# Side-chain replacements in an antibody Fv against ribosomal protein uS8

The starting design is an antibody Fv modelled against bacterial uS8, a protein of the small ribosomal subunit. Nothing here has been assayed: all structures and effects on binding are computed predictions.

Target sequence: MENSIIDLVIRIKNGYMAKKEIIESPHSKYKEAILKKLMNLKFIESYSVKGKIKKNIIINLSYEEGNPAITDVKIFSKPGMRLYISYKNLKPVLSGFGYSVLSTSKGIMTDREAKKAKLGGELLFSFW

Starting design: VH: EVTLKESGPALVKPTQTLTLTCTFSGFSLSKDGVLAGWIRQPPGKALEWLANILSPGRKAYNPSLKNRLTISKDTSKNQVVLTMTNMDPVDTATYYCARHTESGVLVWGQGTMVTVSS VL: DIQMTQSPSSLSASVGDRVTITCLASEDISDNLAWYQQKPGKAPKLLIYAADKLESGVPSRFSGSGSGTDYTLTISSLQPEDFATYYCQQQYDPITTFGGGTKVEIK

Co-folded model of the target and the binder:
């Protein structure tokens, strides 16, 4: 379950390291919520869902002058060791160059959104 | 202990291009997630941010100056370099380099005074 | 970009006074705000980060407060060595902006 989200994040990192334009991941609604945040922040170009029964997500990676939009990621929450954090303890990632992604009672949020909403949650990963 | 040292010319003529170098000691710029930048302060005036760099594709510039500024990292020399074109006497200032800590705050160099006059 | 409006631009106070300095952001910066002290001829020194967190080695008479767009630096009992100019800085996005500064003069 949490391994599938870790797998998605690692696939994105590895895709950028290999300078791929397109990567794929098995579909889930949870992954879509994460990818929507990444797309809105311009850390991926777009995503789409392919298939009817066994759906896949097609992810178009984003480059600026040939440089990856994501430089690196840090995973916090793992199977068997979930990390929960209060909104008061959230810190900016690299002075706003990056973001943290949380799972909250109101859905997937960035650290900035969670802080504004005064919501804690499961700290999933950071990226920049 | 991490230290930052600015170097460059103390005097520049109007229209010339200024190149400033910030050399890091005690810390490697080749590590991922090292955010650095430049701030200036004209004599007796407020601090003005110029540019930040994380990686070649992740830079930010002061919008009012962005057509004049270029920031780069030279990881082989452990340096951050700022280039500012078409210098004018109003650009006379102390120029600071800075690094962002993991907490997102600035660690400053000592600064270097650059005077622009004919 | 996020404009930072700092007030007052200067103030004069006596040793032992409580001093407050305010910083207003043009949009919500979610506590991503730092305060710096700068003495003449020196680089700025960090006092407060994340709106209310005191930097190590900074005297406890300094404190930060506020949220959203409104932030305050307080010196609870002004000391002679607190003569300096103070700046706020937002850390919310990569386009870094500073307040205009507040010069604190000791009577």
């Amino acid at each position: 379950m949490e391994n599938s989200i870790i797998d998605l994040v690692i696939r994105i990192k590895n895709g950028y390291m290999a300078k791929k334009e397109i990567i794929e991941s098995p579909h889930s609604k949870y992954k879509e919520a994460i990818l929507k945040k990444l797309m809105n922040l311009k850390f991926i170009e777009s995503y789409s869902v392919k298939g009817k029964i066994k759906k896949n997500i097609i992810i178009n990676l984003s480059y600026e002058e040939g440089n990856p939009a994501i430089t690196d990621v840090k995973i916090f929450s793992k199977p068997g060791m979930r990390l929960y954090i209060s909104y008061k303890n959230l810190k900016p990632v690299l002075s706003g160059f990056g973001y943290s992604v949380l799972s909250t009672s109101k859905g997937i949020m960035t650290d900035r959104e969670a802080k504004k909403a005064k919501l804690g949650g499961e700290l999933l990963f950071s990226f920049w | 202990e991490v230290t930052l040292k600015e170097s460059g010319p103390a005097l520049v003529k109007p229209t010339q291009t200024l190149t400033l170098t910030c050399t890091f000691s005690g810390f490697s710029l080749s590590k991922d997630g090292v955010l650095a930048g430049w701030i200036r302060q004209p004599p007796g005036k407020a601090l003005e941010w110029l540019a930040n760099i994380l990686s070649p594709g992740r830079k930010a510039y002061n919008p009012s100056l962005k057509n004049r500024l270029t920031i780069s990292k030279d990881t082989s020399k452990n340096q951050v370099v700022l280039t500012m074109t078409n210098m004018d006497p109003v650009d006379t200032a102390t120029y600071y380099c800075a690094r962002h800590t993991e907490s997102g705050v600035l660690v400053w160099g000592q600064g270097t005074m650059v005077t622009v006059s004919s | 970009d996020i404009q930072m409006t700092q007030s007052p631009s200067s103030l004069s106070a006596s040793v032992g006074d409580r001093v407050t300095i305010t910083c207003l952001a043009s949009e919500d910066i979610s506590d991503n705000l730092a305060w710096y002290q700068q003495k003449p001829g020196k680089a700025p020194k960090l006092l407060i980060y994340a709106a209310d967190k005191l930097e190590s080695g900074v005297p406890s008479r300094f404190s930060g407060s506020g949220s959203g767009t409104d932030y305050t630096l307080t010196i609870s009992s002004l000391q002679p060595e607190d003569f300096a100019t103070y700046y706020c800085q937002q850390q919310y996005d990569p386009i870094t902006t500073f307040g205009g500064g507040t010069k604190v003069e000791i009577k």

Numbering is sequential along each chain, and binder residues are labelled heavy or light.

The Fv sits over a target loop that presents hydrophobic L94 and F97. Heavy L35 and L54 rest against both, and heavy L54 also reaches target W128. Heavy N52, heavy R58 and light P94 close in around target F97. Heavy R58 also touches target F43 and hydrogen-bonds to the backbone of target A69 and F97. Farther out, heavy P56 meets target N67, and heavy D32 lies near target D72.

Light N32 contacts target P92, while light Y92 lies against target R112 and makes a backbone hydrogen bond to it. Light S30 and D31 meet target K115, the aspartate through a salt bridge.

Each candidate is built on the best design so far, called the reference, and compared with it.

## Heavy P56->S and heavy K59->W

With heavy P56->S and K59->W, computed binding goes down. Proline rests on target N67, whereas serine only grazes target T71. The tryptophan, like the lysine before it, hardly reaches target F97, so its large ring adds little packing. A new hydrogen bond from heavy D32 to target W128 does not compensate. Losing proline's rigidity may loosen CDR-H2, but this pair cannot separate the two replacements.

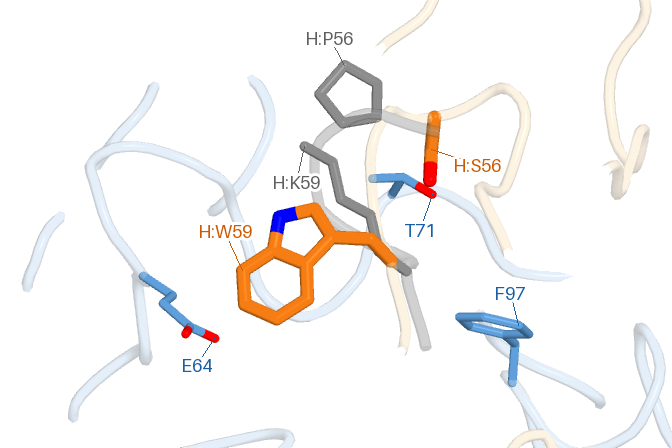
Heavy P56->S and K59->W, with the old binder laid onto the new pose, old side chains in gray, new ones in orange and target E64, T71 and F97 in blue. Dashes in these pictures mark polar contacts in a single prediction; only those that persist from model to model count as bonds in the text.

## Heavy G33->Y

Heavy G33->Y leaves predicted binding about the same. The CDR-H1 glycine makes only faint contact with target L94 and W128, and the tyrosine settles against target T71. There seems to be room for a ring here, but filling it brings no clear benefit, and the reference stays.

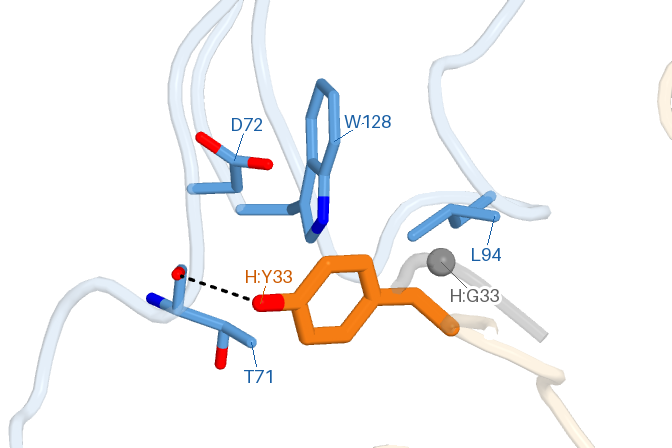
Heavy G33->Y with target T71, D72, L94 and W128.

## Heavy L54->F and light D31->T

The candidate with heavy L54->F and light D31->T is expected to bind about as well as the reference. Phenylalanine keeps leucine's contacts with target L94 and W128 but trades target F97 for T71. Threonine gives up the salt bridge to target K115 and just brushes target K91.

Elsewhere, light D28 takes over pairing with target K115, heavy P56 meets target E65, and light Y92 loses its packing against target R112. These gains and losses may cancel. Neither replacement is kept.

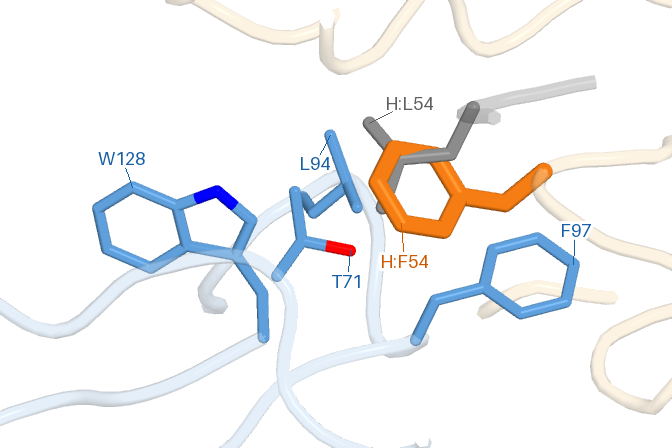
Heavy L54->F with target T71, L94, F97 and W128.

## Heavy R58->G and heavy K59->L

Heavy R58->G with K59->L is predicted to destabilize the complex severely. The arginine supplies packing against target F43 and F97 as well as hydrogen bonds to the target backbone, while the lysine is marginal. The candidate cannot be placed reliably, so its contacts are unknown. Removing the arginine side chain is the likelier cause, though it is not isolated here.

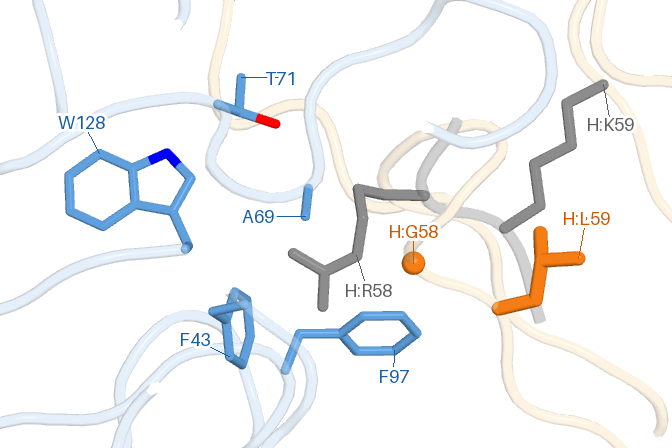
Heavy R58->G and K59->L with target F43, A69, T71 and F97.

## Heavy R58->Y

With heavy R58->Y alone, predicted binding is much weaker. No dependable pose emerges. Bulk by itself is evidently not enough: a rigid ring probably cannot follow arginine's path between target F43 and F97 while also offering hydrogen bonds to the nearby backbone.

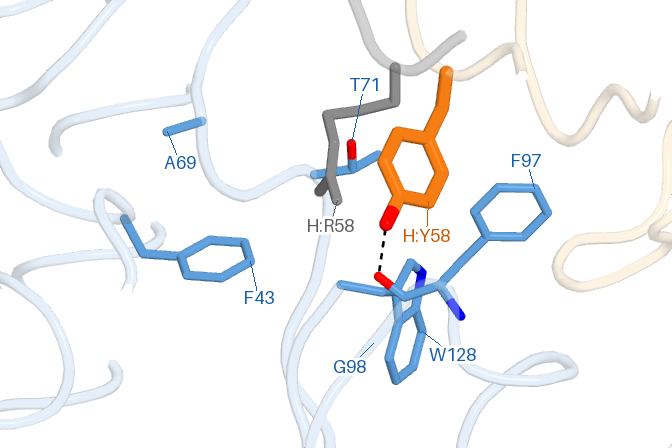
Heavy R58->Y with target F43, A69, F97 and G98.

## Heavy L35->F and light D93->E

Heavy L35->F and light D93->E give what is expected to be a weaker binder. In the reference, the leucine fits against target L94 and F97, and the aspartate only skims target S95, G96 and R112. The new arrangement is uncertain. Phenylalanine may be too bulky for the leucine's space, although the longer glutamate could also contribute.

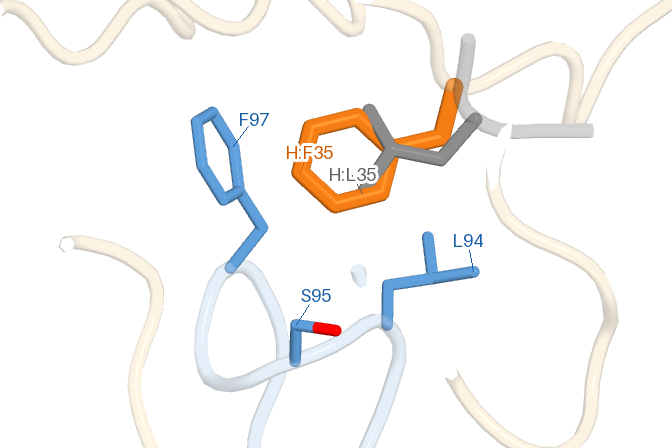
Heavy L35->F with target L94, S95 and F97.

## Heavy R58->S and light D28->W

Computed binding goes down when heavy R58->S is paired with light D28->W. Serine is probably too short to reproduce arginine's contacts with target F43, A69 and F97. Light D28 starts with only a glancing contact to target K116. Without a trustworthy pose, the tryptophan's part in the result is unclear.

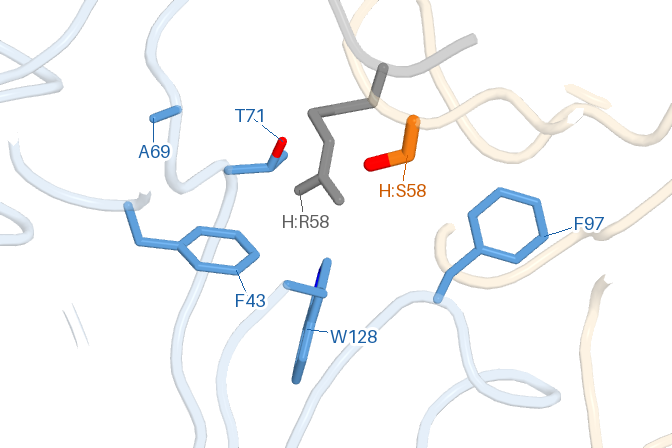
Heavy R58->S with target F43, A69, T71 and F97.

## Light D28->G

Light D28->G makes no appreciable difference to computed binding. The faint contact with target K116 disappears, and light S30 gains a backbone hydrogen bond to target K115. This peripheral CDR-L1 side chain appears dispensable. The starting design remains the reference.

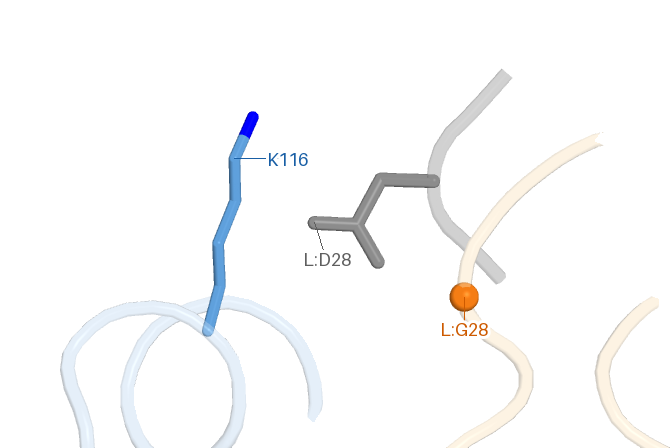
Light D28->G with target K116.

## Heavy L35->Q

Heavy L35->Q is predicted to destabilize the complex. The model does not settle on a pose, so the explanation rests on the old contacts. Leucine offers a nonpolar surface to target L94 and F97, and an amide in its place would probably pay for shedding water without finding good partners.

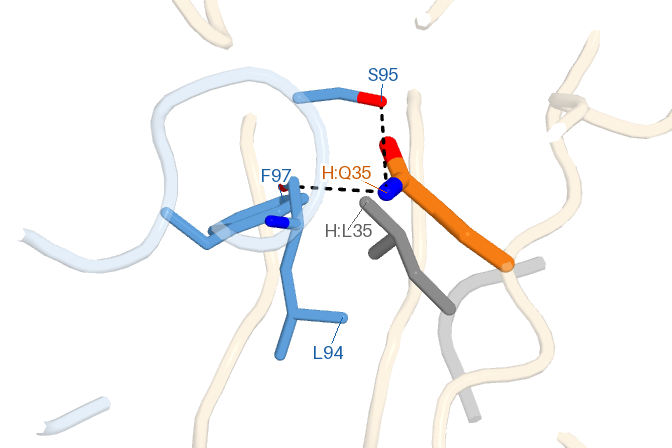
Heavy L35->Q with target L94, S95 and F97.

## Heavy G57->I and light Y92->D

Predicted binding is essentially unchanged with heavy G57->I and light Y92->D. Isoleucine turns glycine's slight contact with target E64 and N67 into fuller packing. The aspartate loses tyrosine's packing and backbone hydrogen bond to target R112 and, despite its opposite charge, forms no lasting salt bridge. A gain on one chain may offset a loss on the other. Neither is carried forward.

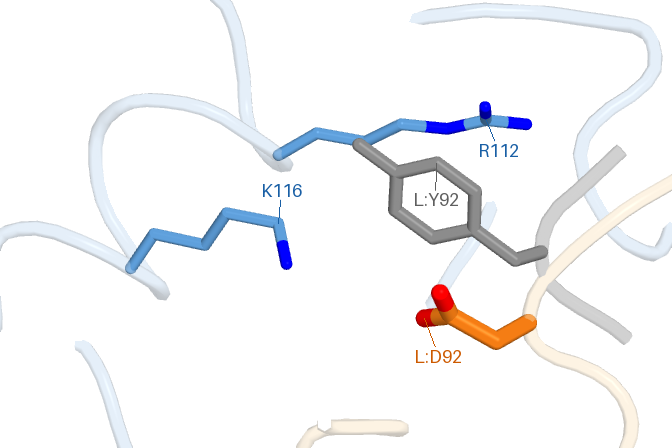
Light Y92->D with target R112 and K116.

## Heavy D32->S and light Q91->G

With heavy D32->S and light Q91->G, computed binding goes up. The aspartate holds a negative charge close to target D72. Serine instead nestles against that residue and hydrogen-bonds to both it and target W128. Light 91 stays at the fringe of target P92 and S95 and loses a faint contact with target G96.

Exchanging charge repulsion for hydrogen bonds is the plausible explanation, but neither replacement is tested alone. Both are carried into the new reference.

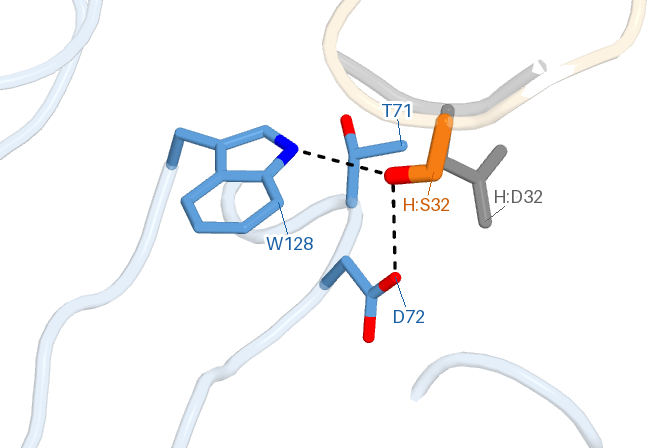
Heavy D32->S with target T71, D72 and W128.

## Heavy P56->S

Made alone on this reference, heavy P56->S gives weaker predicted binding. Proline now scarcely touches target N67, and serine lies against target T71. However, heavy S32 loses its hydrogen bond and packing with target D72, and heavy L35 comes away from target L94. This suggests that proline matters more for the loop shape and seating of the heavy chain than for its own contact.

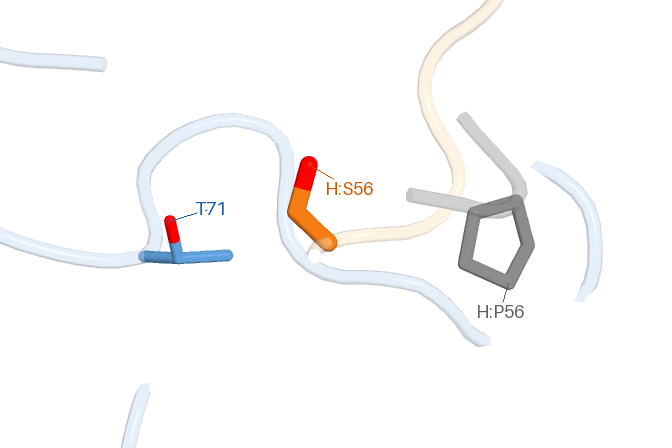
Heavy P56->S with target T71, the old binder laid onto the new pose.

## Heavy S32->R and heavy R58->N

Combining heavy S32->R and R58->N sends computed binding sharply down. The new arginine touches target T71 and D72 and hydrogen-bonds to the T71 backbone, but it makes no salt bridge, and serine's hydrogen bonds are gone. Asparagine keeps the packing and backbone hydrogen bond at target F97 but does not reach target F43 or A69.

Heavy A60 gains contact with target F97, while light Y92 lets go of target R112. Either replacement, or both, could account for the drop.

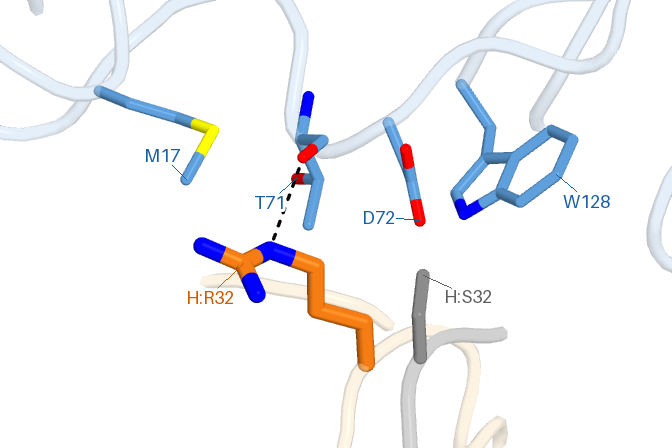
Heavy S32->R with target M17, T71, D72 and W128.

## Heavy R58->Q

Heavy R58->Q is predicted to stabilize the complex. Glutamine stays against target F97 and hydrogen-bonds to target T71, giving up arginine's contact with target F43 and its bonds to the target backbone. The contacts alone do not explain why this trade pays. Glutamine may retain enough length and flexibility to reach a polar partner while avoiding the cost of partly burying a charge. This candidate becomes the reference.

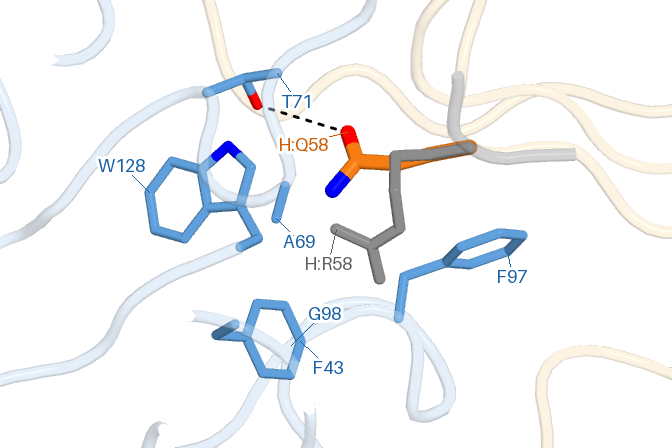
Heavy R58->Q with target F43, A69, T71 and F97.

## Heavy L35->H and light S30->G

The candidate with heavy L35->H and light S30->G is expected to be a much weaker binder. Histidine still contacts target L94 and F97 and adds a hydrogen bond to target S95. Glycine exchanges serine's packing against target K115 for a backbone hydrogen bond. Little in these contacts accounts for so large a loss. Burying a polar ring among hydrophobic residues may be costly, consistent with heavy L35->Q, but the glycine may share responsibility.

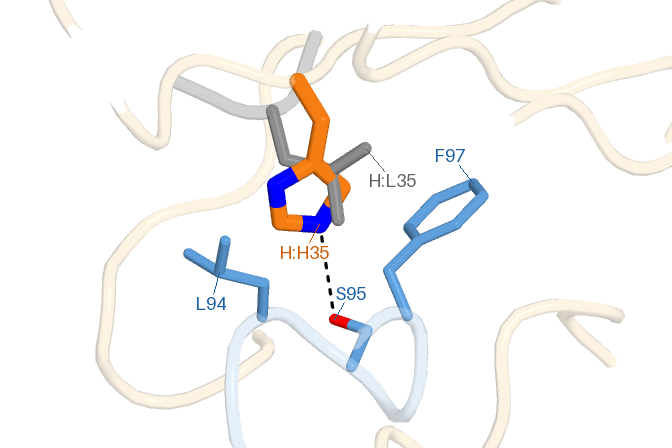
Heavy L35->H with target L94, S95 and F97.

## Final design and what uS8 wants from a binder

The best design in the series carries heavy D32->S, heavy R58->Q and light Q91->G. Its predicted binding is much stronger than that of the starting design, and its interface is modelled with confidence.

Final design: VH: EVTLKESGPALVKPTQTLTLTCTFSGFSLSKSGVLAGWIRQPPGKALEWLANILSPGQKAYNPSLKNRLTISKDTSKNQVVLTMTNMDPVDTATYYCARHTESGVLVWGQGTMVTVSS VL: DIQMTQSPSSLSASVGDRVTITCLASEDISDNLAWYQQKPGKAPKLLIYAADKLESGVPSRFSGSGSGTDYTLTISSLQPEDFATYYCQQGYDPITTFGGGTKVEIK

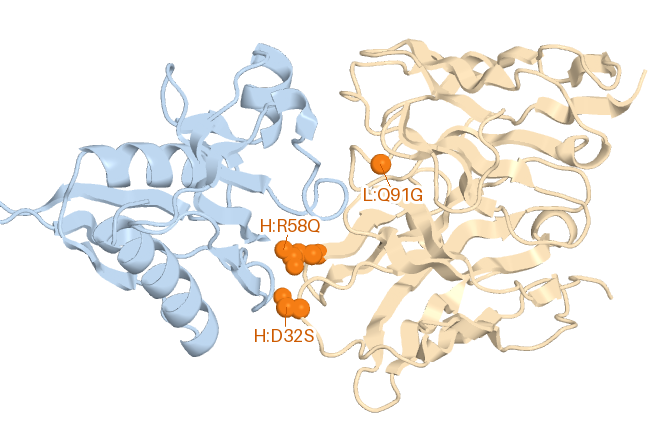
The whole final complex, with the target in pale blue, the binder in pale orange and side chains that differ from the start as orange spheres.

The predictions favor close packing around target L94 and F97, carried by heavy L35 and L54, with heavy N52, heavy Q58 and light P94 completing the surround of F97. Heavy 35 does best as nonpolar leucine, while heavy 54 appears to tolerate a larger hydrophobic residue.

Beside this core, they favor a long, flexible, polar side chain at heavy 58, with glutamine ahead of arginine. At heavy 32 they point to a small, neutral hydrogen-bonding residue facing target D72 and W128, although serine is assessed only alongside light G91. Proline is preferred to serine at heavy 56. Light S30, N32 and Y92 cover the rim at target K115, P92 and R112, where side-chain preferences are less clear.

The predictions argue against tyrosine at heavy 58 and glutamine at heavy 35. Paired replacements also caution against short side chains at heavy 58, rings at heavy 35 and either charge at heavy 32. Added bulk at heavy 33 or 57 makes new contacts with no evident gain in computed binding.